# A nanobody against UPF0301 protein R00917

The starting design was a nanobody that met its target, UPF0301 protein R00917 from Rhizobium meliloti, with all three CDR loops. All structures and binding outcomes described here came from computation, and none was measured.

Target sequence: MAKNVLHTIRERGFLDGQFLIAMPGMFDTNFARTVIFVCAHSEDGAMGFILNRPQRLTFPDVLLHLQLLDPDEAIRLPSATREFQIQAGGPVETGRGFVLHSDDYLSDSSIPVSDDICLTATLDIVRAISRGEGPLKATMLLGYAGWGPGQLEAEITQNGWLTCPAQEELIFSRDLDEKYDRALALMGVSPAMLSTDSGHA

Starting nanobody: QWQLVESGGGLVQAGGSLRLSCTASGFTISGFNMGWYRQTAGNEREWVAFIITSLIKGYADSVKGRFTISRDNAKNTVYLQMNSLKPEDTAVYYCATGNNILSEKVSWGQGTPVTVSS

Folding the sequences together gives this model.
Amino acid sequence: MAKNVLHTIRERGFLDGQFLIAMPGMFDTNFARTVIFVCAHSEDGAMGFILNRPQRLTFPDVLLHLQLLDPDEAIRLPSATREFQIQAGGPVETGRGFVLHSDDYLSDSSIPVSDDICLTATLDIVRAISRGEGPLKATMLLGYAGWGPGQLEAEITQNGWLTCPAQEELIFSRDLDEKYDRALALMGVSPAMLSTDSGHA
Amino acid sequence: QWQLVESGGGLVQAGGSLRLSCTASGFTISGFNMGWYRQTAGNEREWVAFIITSLIKGYADSVKGRFTISRDNAKNTVYLQMNSLKPEDTAVYYCATGNNILSEKVSWGQGTPVTVSS
């Protein structure tokens, strides 16, 4: 029985394209009550983005910084462009930006990170979004979560994370406060079931 | 001043291997997308590979499966491991920063020539 389960785990490979949902025993404040999209996982480590941490930086702020927008023109931006979502993606390299997006936008620097989901970390996508020519679904993330070799596997074995296949609607949802509970619902786990566990510390 | 210096080029027989290095000074590569490009005489530069993080990489179809890009942030260096080299891989190879979503600055190296003899 135990050998068959371990054999099955090894055959399923890595967690690219999965959500990680923080368990109550997650004491690291960077990750407590987070939902993470895993964009890369191999023997060399893992990388993902927190999907439910807000960021104060606005898209007009980014455009002004890059000199892609004159201050006098900021109020003329369409509301969808002005309100384009920027999130805190994790504690690693917090000054570095990434756009997670639908695959209807592709450039030379876009990388598929799961079915229908791409990552672009170059200026072309910012210009496209500013002109209303970007992907149908997108979010910008500042920083990311990183794991060294074997680290994510160990944290899962220690009950740090629930895992489930990612869903595009939840990745791009603007309702950050509800993402944790919605991700648990994908697992068939109610928030009350976790709230009654002693791991709320 | 930002500088990128490529090294490791040379003459190699078809089927052979070379490892190119690109060392940065004046800035830290860990915060940047990095890439390799190549150019033959009379042609525009061709993208070869890029690296966003040590785990997120992309390759041109012509080199996929033969070339591997990597980075060593401690040495401030990007590598291109080129295996199963073909005569059509003959070019001057350039390292470059990609622009960052929060920064437009792009820097290029001076290039390292690679010749693959048949």

Residues are numbered sequentially along each chain, not by an antibody scheme. In CDR1, N33 hydrogen-bonded to target R96 and the backbone of target A121. In CDR2, F50, I52, T53, L55 and I56 covered a largely hydrophobic surface that included target M47, F98 and I111. In CDR3, I101 sat in a pocket lined by target G97, F98, V99, A121, T122, V126 and M140, while N99, L102 and E104 met nearby helices.

Each candidate was made from the best design so far, called the parent sequence.

## Around target L123, R96 and M47

N99->S/S103->N was predicted to be neutral, and the parent sequence stayed. Binder S99 still lay against target L123 but lacked asparagine's hydrogen bond to its backbone, and position 103 lost a marginal contact with target L66. Small gains and losses elsewhere may have balanced out.

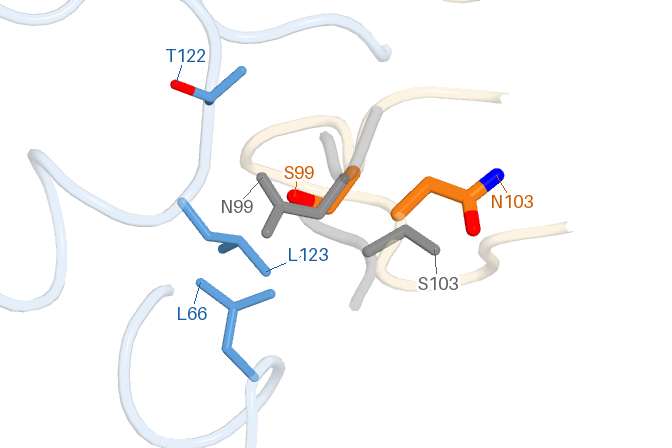
N99->S/S103->N near target L66, T122 and L123, with old side chains gray, new ones orange and target residues blue. Only one of the repeated predictions is pictured each time, with dashes for its possible hydrogen bonds; the text goes by what most predictions agree on, which may be fewer bonds.

With N33->D/T53->Y/L55->Y, predicted affinity decreased sharply. The nanobody could not be placed reliably, so there were no new contacts to inspect. Aspartate might suit target R96, but its side chain cannot donate a hydrogen bond as N33 could, and the tyrosines may have crowded the strand carrying target M47.

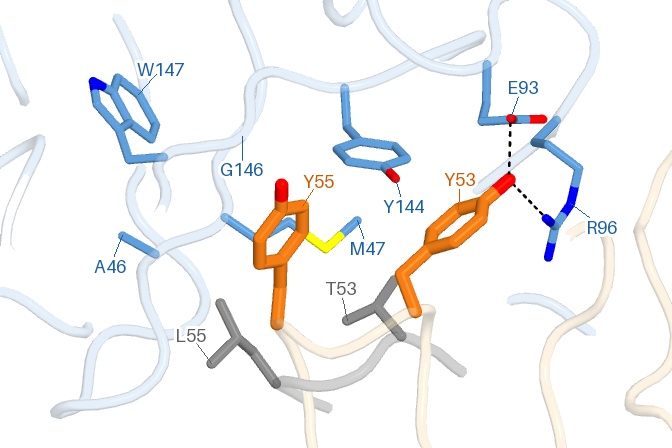
L55->Y and T53->Y near target A46, M47, R96 and Y144.

N33->I/L102->T/E104->W was predicted to destabilize the complex severely, leaving no dependable binding geometry. Isoleucine cannot make the side-chain hydrogen bonds of N33, threonine offers target V62 less hydrophobic surface than leucine, and tryptophan adds bulk beside target L123. Any of these could have contributed.

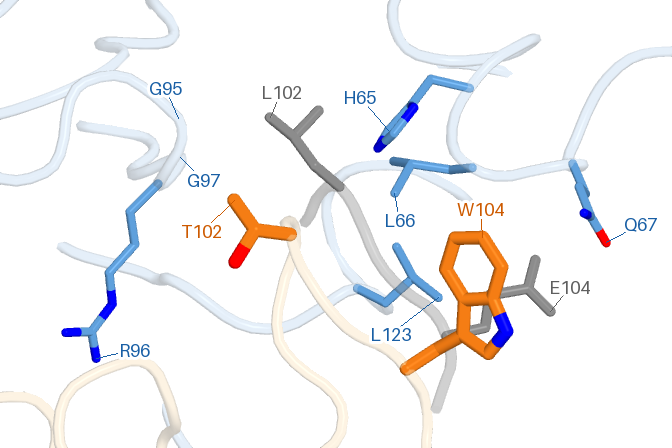
L102->T and E104->W near target H65, L66, R96 and L123.

For I52->W/K57->Q/I101->L, the modelled interaction got far weaker, and the docking became uncertain. Binder I52 had fitted against target F98 and A121 while its backbone bonded to R96, an arrangement a large indole might disrupt. Binder K57 had only grazed target I111, whereas I101 had filled the pocket. This candidate could not separate their effects.

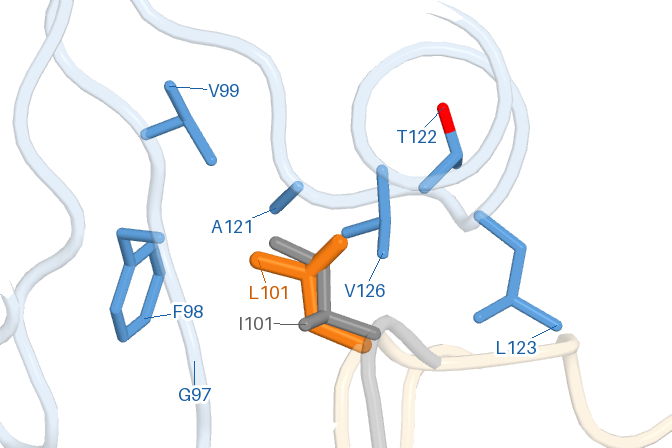
I101->L among target G97, F98, A121 and V126.

G31->Q/T53->Y was predicted to be strongly deleterious, again without a trustworthy complex. Binder G31 had lain just within reach of target E93 and R96, where a side chain may not fit. The small T53 had rested on target M47 and Y144, and its replacement by tyrosine in another large loss suggested limited room there.

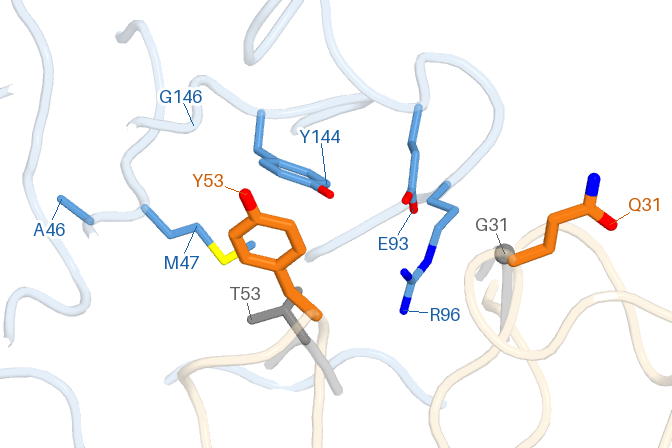
G31->Q/T53->Y near target M47, E93, R96 and Y144.

## CDR3 and the pocket at target A121

N99->S alone left predicted affinity about the same and was not kept. Serine preserved the hydrogen bond to the backbone of target L123, though not the packing against that residue. A smaller polar group seemed sufficient.

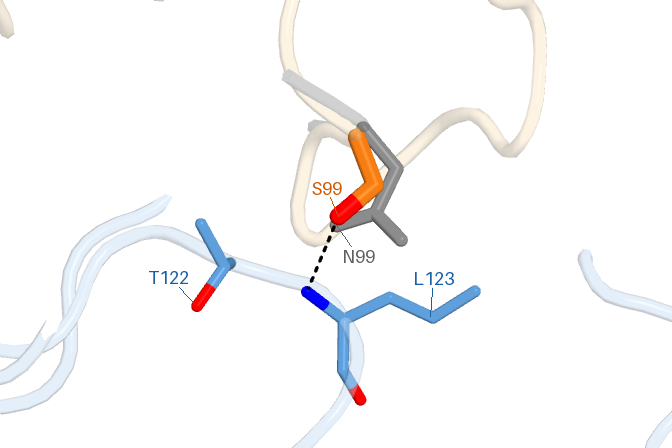
N99->S beside target T122 and L123.

I101->L alone was predicted to be neutral, so isoleucine stayed. Leucine reached the same pocket residues except target V99, as might be expected of an equally sized hydrophobic side chain. This pointed to I52->W or K57->Q in the earlier loss, with the more closely packed position 52 the likelier cause.

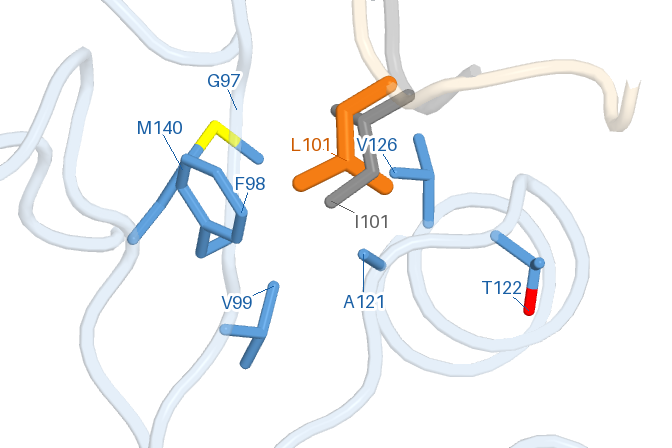
I101->L among target F98, V99, A121, V126 and M140.

F32->Y/G98->M/I101->V was expected to enhance affinity, and this candidate became the parent sequence. Binder Y32 brushed target R96 much as phenylalanine had, while M98 added light contacts with target S109 and T122 where glycine had made no lasting ones. V101 stayed in the pocket but no longer reached target F98 or V99. Replacing glycine may have stiffened CDR3, but the contacts did not clearly explain the gain, and no mutation could be credited alone.

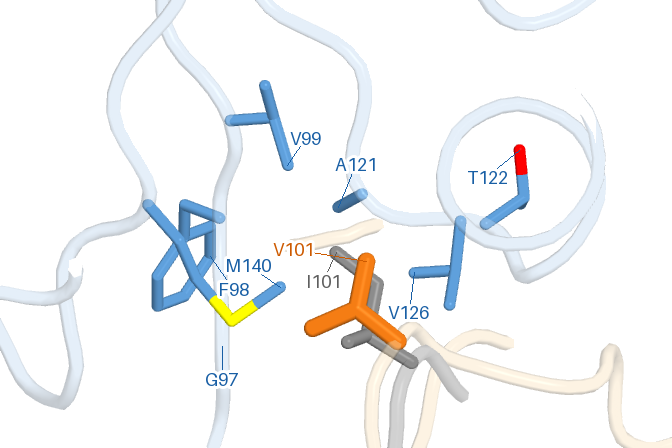
I101->V among target G97, A121, T122, V126 and M140.

The modelled interaction was essentially unchanged by I56->M/V101->N, which was not carried forward. Binder M56 kept isoleucine's contacts with target M47, I111 and L119 and added C39. N101 hydrogen-bonded to the backbone of target F98, A121 and T122. Those bonds may have repaid the cost of taking an amide out of water.

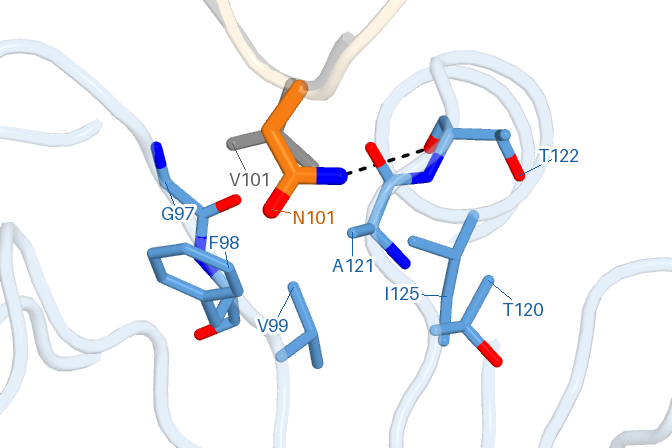
V101->N among target G97, F98, A121 and T122.

With I56->M/V101->A, predicted affinity probably decreased. Binder M56 touched the same residues as isoleucine. A101 gained a backbone hydrogen bond with target A121 but lost valine's packing on A121, T122, V126 and M140, and binder L102 lost its bond to target H65. Only position 101 differed from the previous candidate, suggesting that alanine left the pocket underfilled.

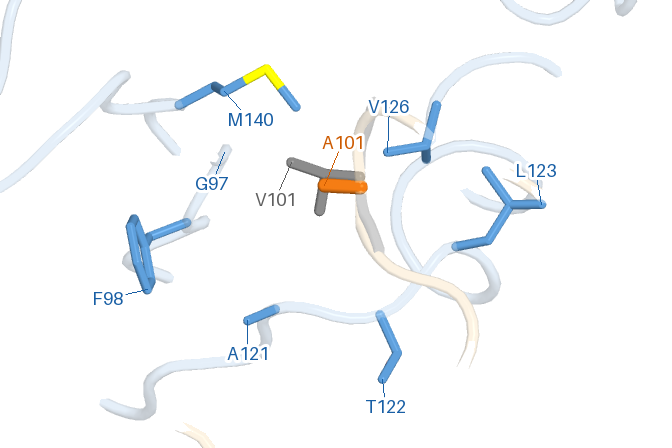
V101->A among target G97, A121, V126 and M140.

N99->S, now made in the parent sequence carrying V101, was again predicted to be neutral and was not adopted. Serine reproduced both the hydrogen bond and the packing of asparagine at target L123, consistent with either residue serving there.

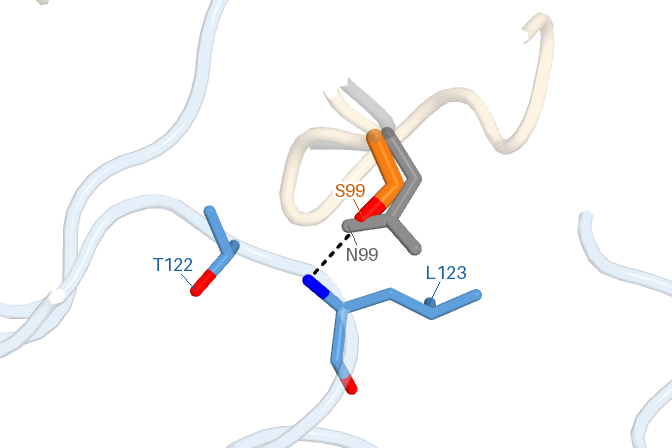
N99->S next to target T122 and L123.

I56->L/V101->F was expected to reduce affinity. Binder L56 held the existing contacts and added target C39 and A40. F101 reached target F98, V99 and L123 but left A121 and T122, while its neighbour L102 lost hold of target V62 and H65. The ring may have been too large to fit without displacing the loop.

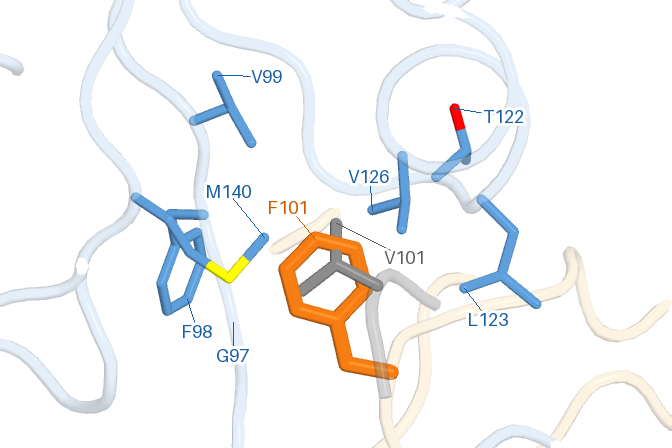
V101->F among target F98, V99, L123, V126 and M140.

## The CDR3 stem and the pocket's surroundings

V106->T was predicted to stabilize the complex slightly and entered the parent sequence. Neither residue made a persistent contact with the target, so the interface offered no direct explanation. Threonine keeps valine's branched shape while adding a hydroxyl, which might suit the base of the loop.

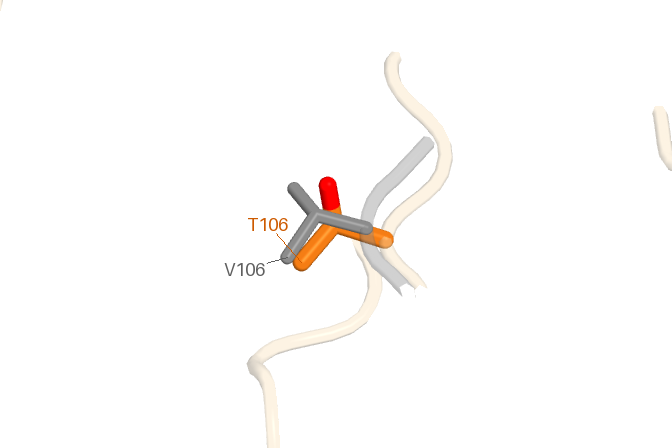
V106->T, with no target residue near enough to draw.

Predicted affinity decreased steeply with T53->Y/V101->S, and no reliable bound arrangement emerged. Serine would offer little of valine's hydrophobic contact with target V126 and M140, and tyrosine may again have crowded target M47 and Y144. T53->Y had always come with other mutations, so its role remained an inference.

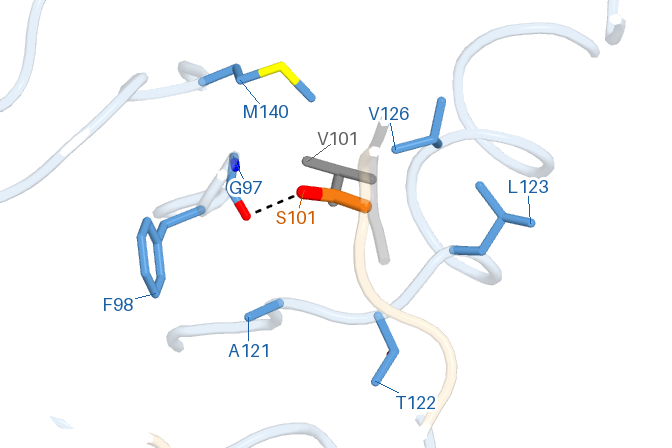
V101->S among target G97, A121, V126 and M140.

L102->H was predicted to be highly deleterious. Leucine had packed against target V62, with its backbone bonded to target H65. Histidine lost both interactions and lay against target R96 instead. Binder G31 also lost a backbone hydrogen bond to that arginine, and V101 lost contact with target M140. The more polar ring apparently could not replace leucine against the helix.

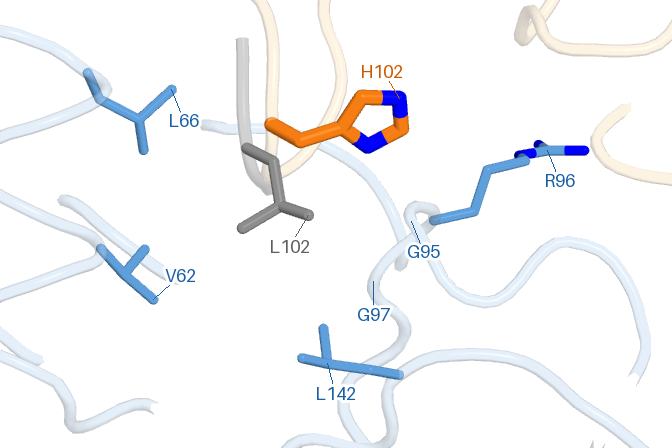
L102->H near target V62, L66, R96 and L142.

## CDR1 and CDR2 at target R96 and I111

With Y32->L/I56->L, the modelled interaction got slightly stronger, and both mutations were kept. Binder Y32 had only skimmed target R96, whereas L32 hydrogen-bonded to it through the backbone. L56 covered target M47, I111 and L119 as isoleucine had. A better-seated CDR1 backbone was a plausible reason, although neither mutation was tested alone.

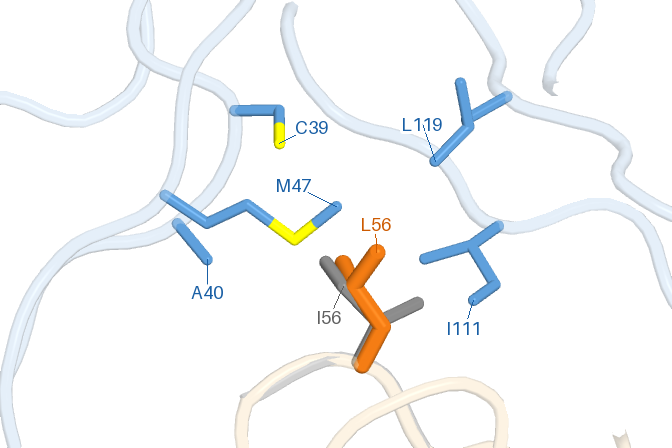
I56->L near target M47, I111 and L119.

## The whole interface

The best design overall: QWQLVESGGGLVQAGGSLRLSCTASGFTISGLNMGWYRQTAGNEREWVAFIITSLLKGYADSVKGRFTISRDNAKNTVYLQMNSLKPEDTAVYYCATMNNVLSEKTSWGQGTPVTVSS

It carried F32->L/I56->L/G98->M/I101->V/V106->T relative to the start, with far higher predicted affinity and a confidently modelled interface. Most original contacts persisted. They were joined by backbone hydrogen bonds from binder G31 and L32 to target R96, a hydrogen bond from framework W47 to target D108, and a salt bridge from binder E104 to target R127. Framework R71 still lay near the like-charged target R96.

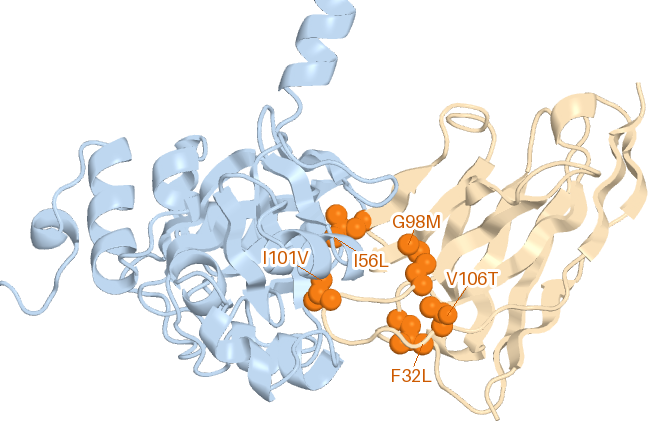
The final complex, with the target pale blue, the binder pale orange and side chains that differ from the start as orange spheres.

Against this target, the predictions favored a binder that surrounds target R96 with hydrogen bonds, from N33 and the backbone at positions 31, 32 and 52. They favored hydrophobic CDR2 side chains at 50, 52, 55 and 56, alongside a small threonine at 53. In CDR3, they favored a medium-sized residue at 101, either aliphatic or able to bond to the target backbone, and leucine at 102 against target V62. Asparagine and serine served equally at 99.

The clearest thing to avoid was histidine at binder position 102. On the less direct evidence of combined mutations, the predictions also disfavored replacing N33, putting large aromatics at 52, 53 or 101, and shrinking 101 to alanine or serine.